Researcher: The target is a bacterial protein containing a DUF4440 domain. What is the site like?

Modeller: It spans helices, strands and loops, mixing hydrophobic patches with acidic and basic side chains. Every structure and binding effect here is a computational prediction, with no experimental measurement behind it.

Researcher: The target sequence is: MTRASCEPARTTDPDLVAIRDELASREPVFHRPEWGTTRADFDRMLAGCFWETGASGRRYSRAFVLDELERRYASPPLDDDWESCDFHCQRLADDLYLLTYSLRQGARETRRSTIWQRAGSEWKIVFHQGTIVQDA

The starting binder is a nanobody, numbered sequentially along its chain: QVQLVESGGGLVQAGGSLRLSCAASGSTVKDMAMGWYRQAPGKQREVVATSYLSGGTKYADSVKGRFTISRDNDKNTVDLQMNNLKPEDTADYYCRAALFEGLPPGLDYWGQGTQVTVSS

This is the structural model for those sequences.
């Protein structure tokens, strides 16, 4: 299957480029310690209704995610290499945006979708999903 | 659920060698960043060696040239070969894995540890 036969042509609306770039600077979320590393920090980043689907297809509750993040930062975290690219932003409703991008971690590539909600001067994550890109 | 089980620890004379092995279940090591940590009595836990998803490796200065981390995707293991051991290497050694599932920090797992004692 060739790339040209099934790939979407996605361009971010010029009016959304500034929002795309701001949200892209926050992704991959929780790999950026400049946005916080405590349970309270993570709690502020997540909407009350937040949940997510992991790259494996497993689903995780808000409470589970907060517990795991707290555990992760209780010791120096395991370093990782990551690179993100191919950001696209779409407005779903007032103050509600879909951000999509590709994330490479070594040889593994995933597609990420994050629903972001603007809450005053803050941004909160409503939903996230990862999907592993498989060869052929 | 990912589980990690270390083996290979024990008592060894200075200058000797040991090979630690970390067997993973519940996920494949090729999808996880893997590391070996150690904690000596009264000290903070420190990273000893890291194996990145990219295939790269990183070592603490104190073990560079003496320790080698390696993966075996068929056995689903991550090993630490420790050569020219010194009394300062005495510690509990822990395997750690980071599985990147959802929002990118992923899930962290630890083994229960294996004791290495290096006598002079």

Consider E101D in the binder's CDR3. Does it raise, lower or preserve binding?

Modeller: It is predicted to raise it, so D101 stays. The shorter acid loses the salt bridge to target R58 and a backbone hydrogen bond to R112. It keeps its hydrogen bonds to target A55, S56 and Y60 and adds contact with G54. A snug fit may matter more here than reaching the arginine.

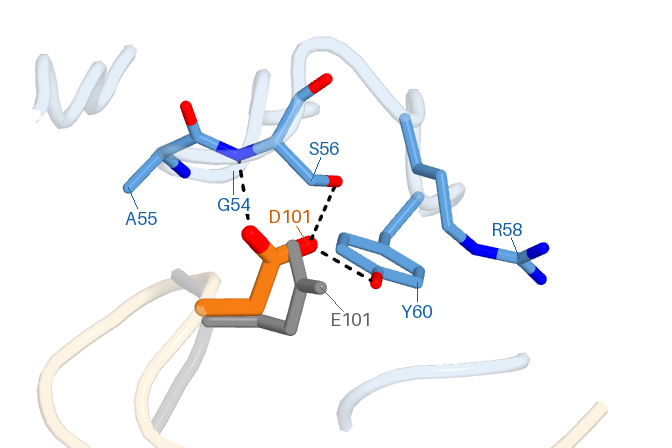
Binder E101D beside target G54, A55, S56, R58 and Y60, with the old side chain gray, the new one orange and target residues blue. Throughout, dashed lines are the polar contacts of just the one model drawn; the text counts only contacts that most of the models share.

Researcher: Characterise the outcome of Y52T in CDR2 with R96G and G102A in CDR3.

Modeller: Predicted binding is greatly impaired, and the mutant has no reliable placement. Previously, Y52 lay against the target's acidic D79–D81 loop, R96 hydrogen-bonded to the backbone of target R72 and P76, and G102's backbone bonded to target R112. Any of these could have been disrupted.

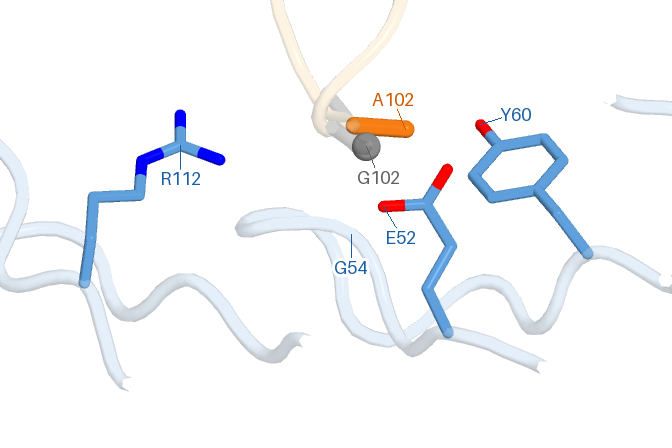
Binder G102A with target E52, G54, Y60 and R112.

Researcher: Which way does affinity move with A97M in CDR3?

Modeller: Downward, in the prediction. Alanine only grazes target L78, and with methionine the binding arrangement is uncertain. Extra bulk might disturb the base of CDR3, but the contacts don't establish that.

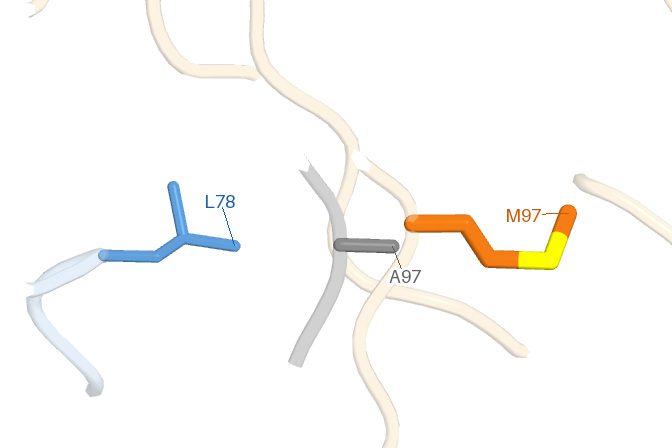
Binder A97M with target L78.

Researcher: Should P104Y, also in CDR3, bind worse than the best design so far?

Modeller: Yes, it is expected to bind worse. Proline just brushes target F30, whereas tyrosine rests against F30 and L69. That added hydrophobic contact doesn't explain the decline.

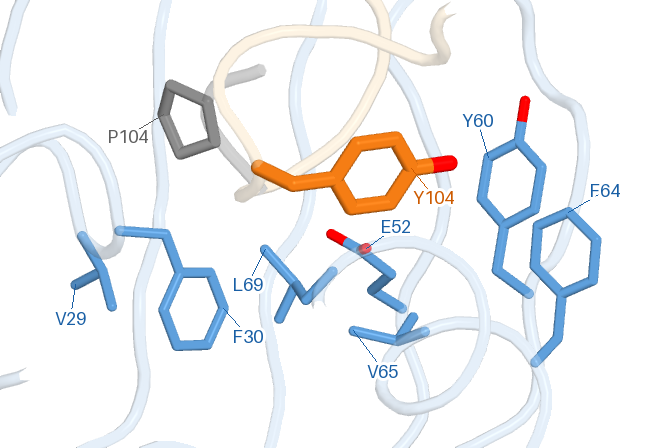
Binder P104Y among target F30, Y60, F64, V65 and L69.

Researcher: Consider its neighbour, with L103F. Does binding rise, fall or hold?

Modeller: Predicted binding falls, and no dependable pose emerges. Leucine sits in a pocket of target V29, F30, F50, I125 and H128, with its backbone bonded to E52. A larger, rigid ring may fit that space poorly.

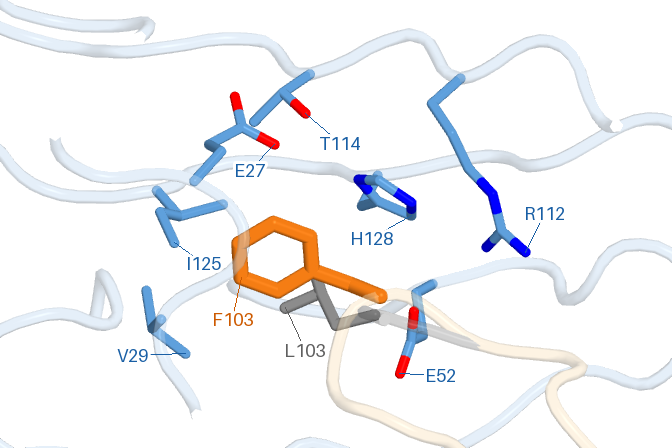
Binder L103F near target V29, E52, I125 and H128.

Researcher: How would you characterise Y52S on its own?

Modeller: Modelled binding improves, and S52 is kept. Tyrosine lay along target D79, D80 and D81, while serine hydrogen-bonds to D81. Binder S54 also comes against D81, and binder P105 against target L69. A small hydroxyl side chain seems to suit this acidic loop better than a ring.

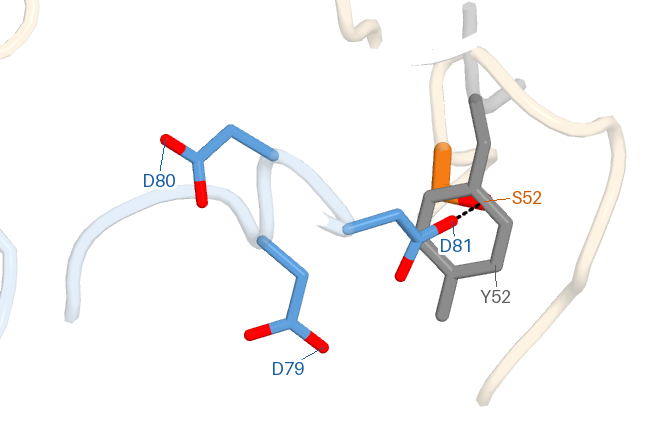
Binder Y52S beside target D79, D80 and D81.

Researcher: Where does affinity go with G56R in CDR2 plus P104L and P105V in CDR3?

Modeller: Predicted affinity goes up, and all three carry forward. G56 had no consistent partner, whereas arginine forms a salt bridge with target D81. Position 104 moves from target F30, V65 and L69 to P28, H31 and the target's own L103, adding a backbone hydrogen bond to H31. Position 105 keeps target L69 and trades R72 for F30 and E68. Binder Y37 loses contact with target L78. Charge pairing and a reshaped loop could both help, but their effects can't be separated.

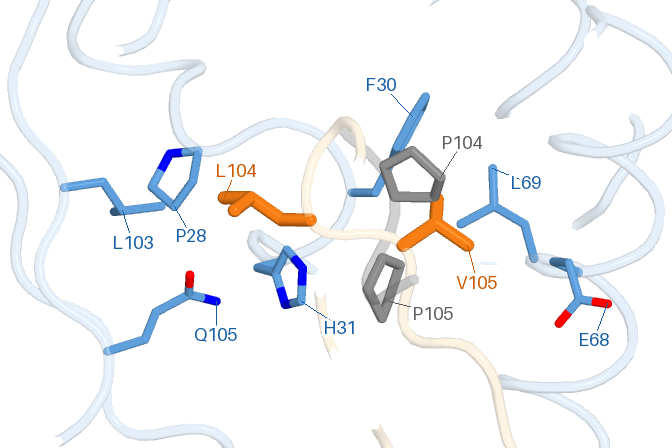
Binder P104L and P105V with target P28, F30, H31, E68 and L69.

Researcher: Would S54R in CDR2, with A97L and L103H in CDR3, bind worse than the best design so far?

Modeller: Yes, worse, by prediction. Like serine, R54 contacts target D81, and it adds a salt bridge to E83. L97 skims target L78 just as alanine did. H103 loses leucine's pocket contacts and backbone bond, only brushing target H31, E52 and R112. That loss may outweigh the salt bridge, though no mutation is isolated.

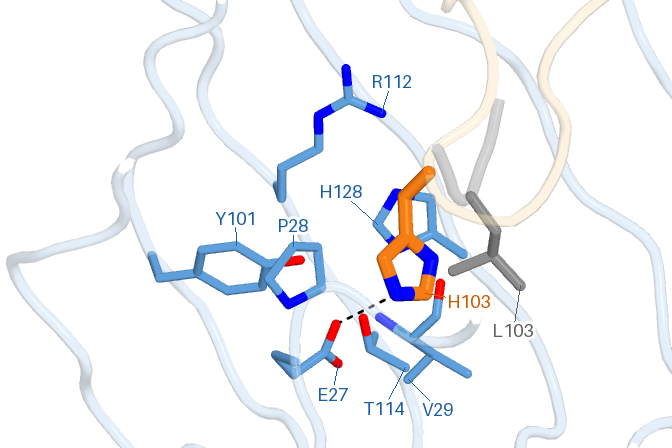
Binder L103H near target E27, P28, V29, R112 and H128.

Researcher: Consider L53I in CDR2 with L103T and V105P. Is binding raised, lowered or preserved?

Modeller: It is computed to be lowered. Position 53 still meets target Q105. Threonine adds a hydrogen bond to target E52 but gives up F50 and I125. The restored proline trades target E68 for H31 and R72, and binder R96 now lies close to the like-charged R72. A less filled pocket or repulsion could contribute.

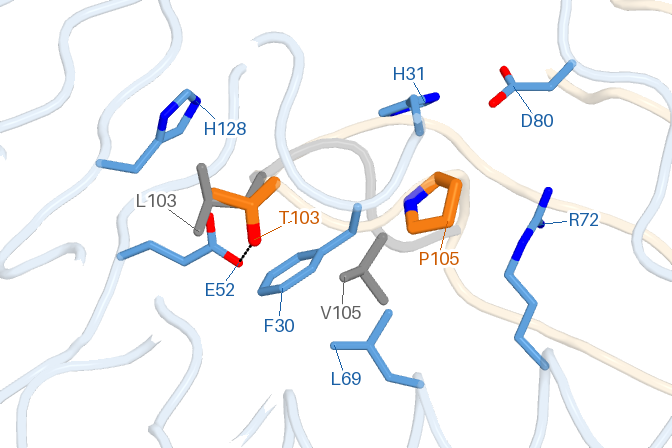
Binder L103T and V105P with target F30, H31, E52, L69, R72 and H128.

Researcher: Characterise R96N as a single mutation.

Modeller: Predicted binding is severely impaired, with no trustworthy pose. Arginine hydrogen-bonds to the backbone of target R72 and P76 and lies against L78. Asparagine can donate hydrogen bonds too, but is probably too short to bridge those positions.

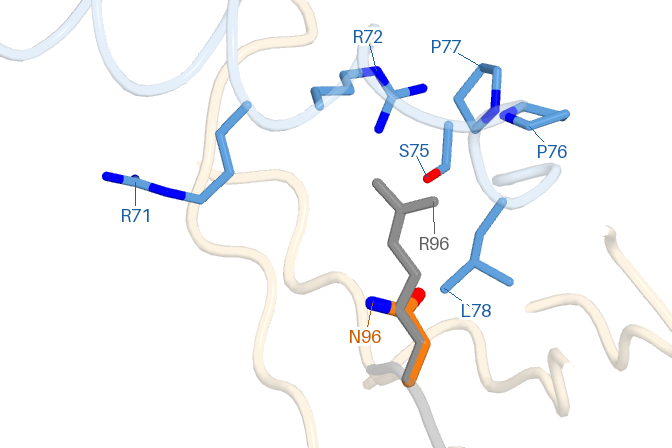
Binder R96N laid onto the earlier design's pose, beside target R72, S75, P76, P77 and L78.

Researcher: Which direction does affinity take with R96Y?

Modeller: Sharply downward, as modelled. Tyrosine keeps the contact with target L78 but makes neither backbone hydrogen bond, and contacts shift further along CDR3. Together with asparagine, this suggests the position needs arginine's combination of reach and hydrogen-bond donors.

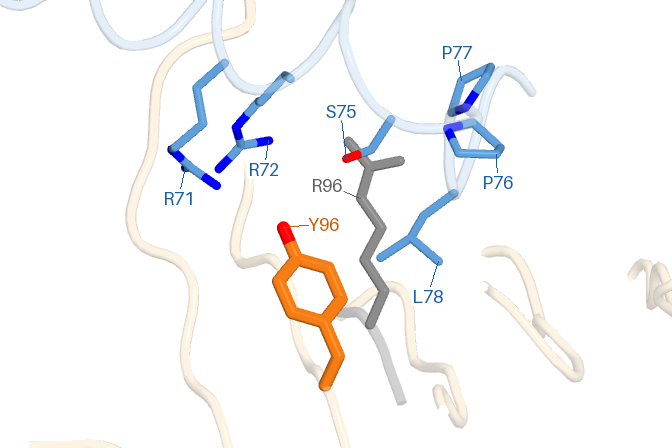
Binder R96Y beside target R72, S75, P76, P77 and L78.

Researcher: Should L103S bind worse than the best design so far?

Modeller: No, it is expected to bind better, so S103 is retained. Serine leaves leucine's pocket and its bond to target E52, settling against Y60 with a backbone hydrogen bond to R112. Binder L104 leaves target H31 and takes over F30 and F50, while binder G102 bonds backbone to backbone with target G130. The loop apparently shifts so that the neighbouring leucine fills the pocket. Histidine and threonine, each tried alongside other mutations, show no such complete handover.

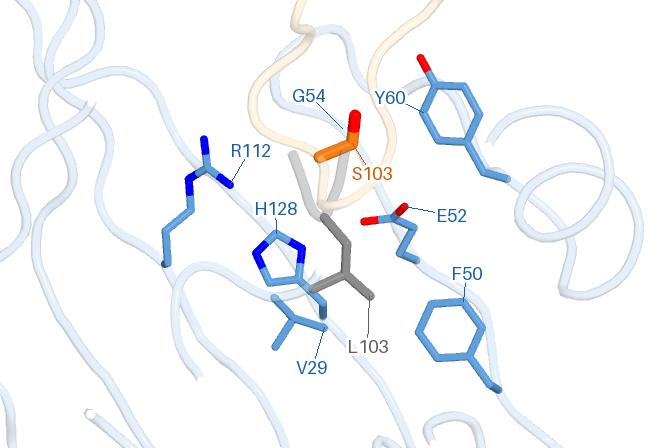
Binder L103S with target F50, E52, Y60, R112 and H128.

Researcher: Consider R56K with the CDR3 mutations G102E and G106I. Does binding rise, fall or hold?

Modeller: It is predicted to fall. Lysine only grazes target D81, losing arginine's salt bridge. E102 hydrogen-bonds to target S56 and Y60, but the backbone bond to G130 goes, as does binder D101's backbone pairing with target A55. I106 reaches target H31, R72 and D80, where glycine made only faint contact with E68 and R72. The additions apparently fail to repay the losses, though no single mutation can be blamed.

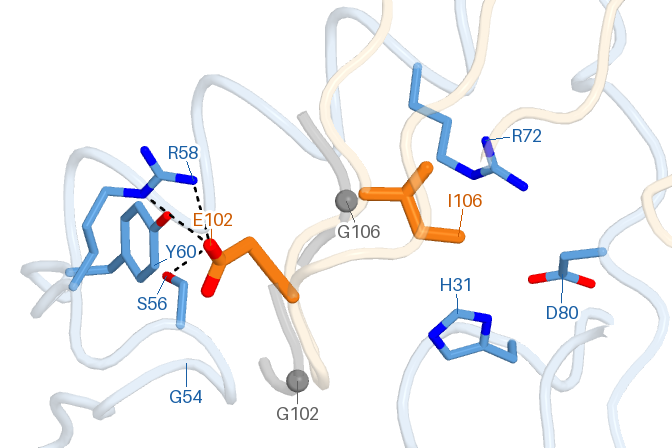
Binder G102E and G106I with target H31, S56, Y60, R72 and D80.

Researcher: Characterise L53I by itself.

Modeller: Predicted binding is essentially unchanged, and leucine stays. Both side chains meet target Q105, and isoleucine also touches G106. This suggests that the earlier decline with L53I owed more to L103T, V105P or both.

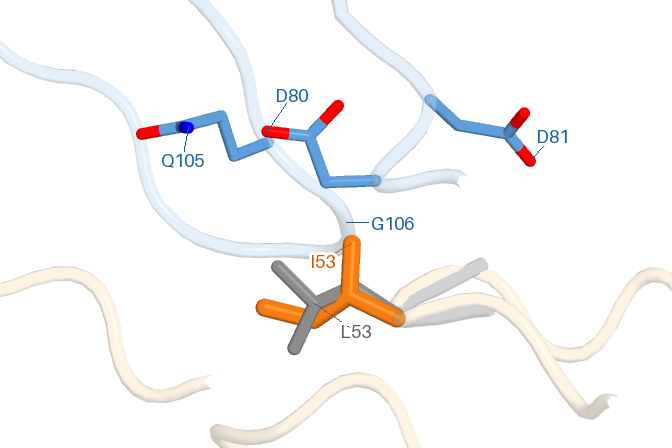
Binder L53I near target D80, D81, Q105 and G106.

Researcher: Which way does affinity move with A33V in CDR1 plus A98L and L99R in CDR3?

Modeller: Upward, computationally, and all three are kept. V33 lies against target L78 as alanine did. Position 98 goes from skimming L78 to resting against target R72, while position 99 has no lasting partner before or after. Binder V47 gains target P76, although binder L104 loses target I125 and binder D108 stops resting against R72. Fuller hydrophobic packing around the target's R72–L78 stretch is a plausible explanation for the group's effect.

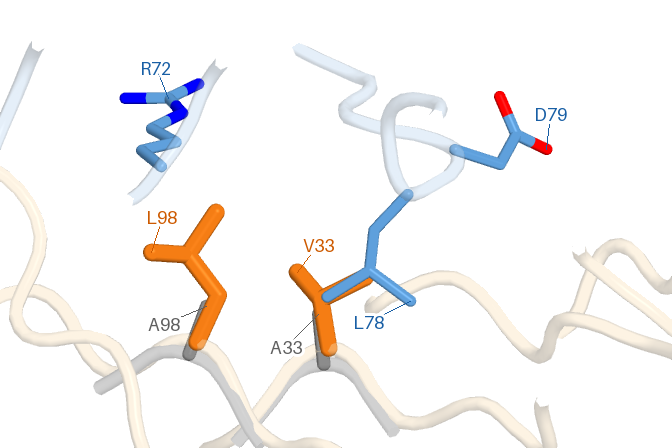
Binder A33V and A98L with target R72, L78 and D79.

Researcher: Would L107I in CDR3 bind worse than the best design so far?

Modeller: No, it is expected to bind about the same, so leucine remains. Isoleucine keeps target F64 and adds E68, and binder D108 regains target R72. Either branched side chain seems adequate.

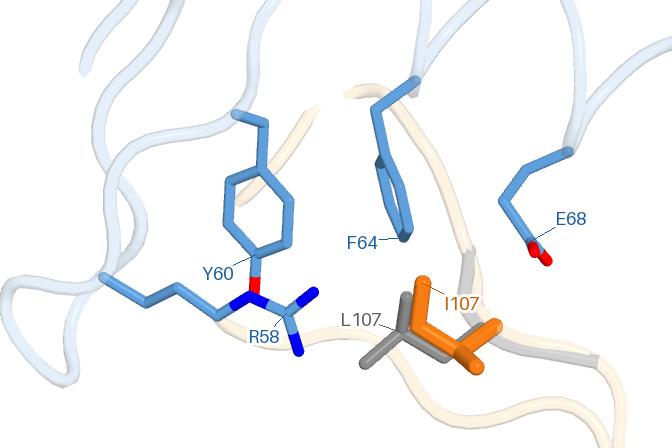
Binder L107I with target R58, Y60, F64 and E68.

Researcher: Which design is best overall?

Modeller: The one carrying A33V, Y52S, G56R, A98L, L99R, E101D, L103S, P104L and P105V. It is predicted to bind far better than the start, with a confidently modelled interface.

Its sequence is: QVQLVESGGGLVQAGGSLRLSCAASGSTVKDMVMGWYRQAPGKQREVVATSSLSGRTKYADSVKGRFTISRDNDKNTVDLQMNNLKPEDTADYYCRALRFDGSLVGLDYWGQGTQVTVSS

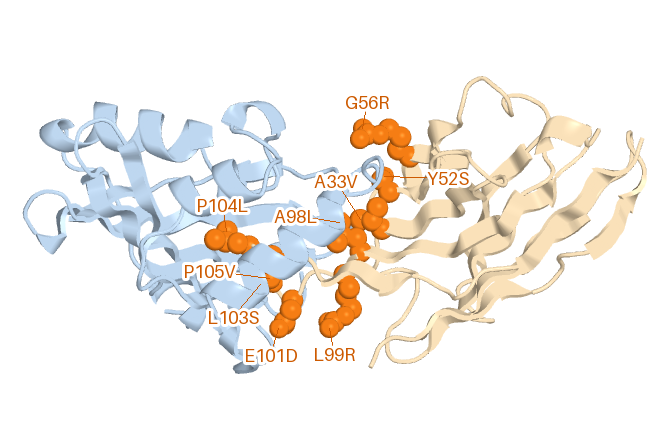
The final complex, with the target pale blue, the binder pale orange and side chains that differ from the start as orange spheres.

Researcher: What does this target want from a binder?

Modeller: The predictions favor arginine at binder position 96, reaching the backbone of target R72 and P76. They favor a short acid at 101 for target A55, S56 and Y60, followed by glycine and serine, whose backbones bond to target G130 and R112. That arrangement lets binder L104 fill the pocket at target V29, F30, F50 and H128.

The target's acidic D79–D81 loop appears to suit small hydroxyl side chains and positive charges, supplied by binder S52, S54, R56 and K58. Aliphatic residues cover the surroundings: binder V33 at target L78, L98 at R72, V105 at Y60 and V65, and L107 at F64. Several of these arrive in groups, so their individual value is uncertain.

The predictions disfavor replacing binder R96, putting phenylalanine at 103 or tyrosine at 104, and probably enlarging A97. Extra contacts alone are a poor guide, especially when they come at the cost of hydrogen bonds to the target's backbone.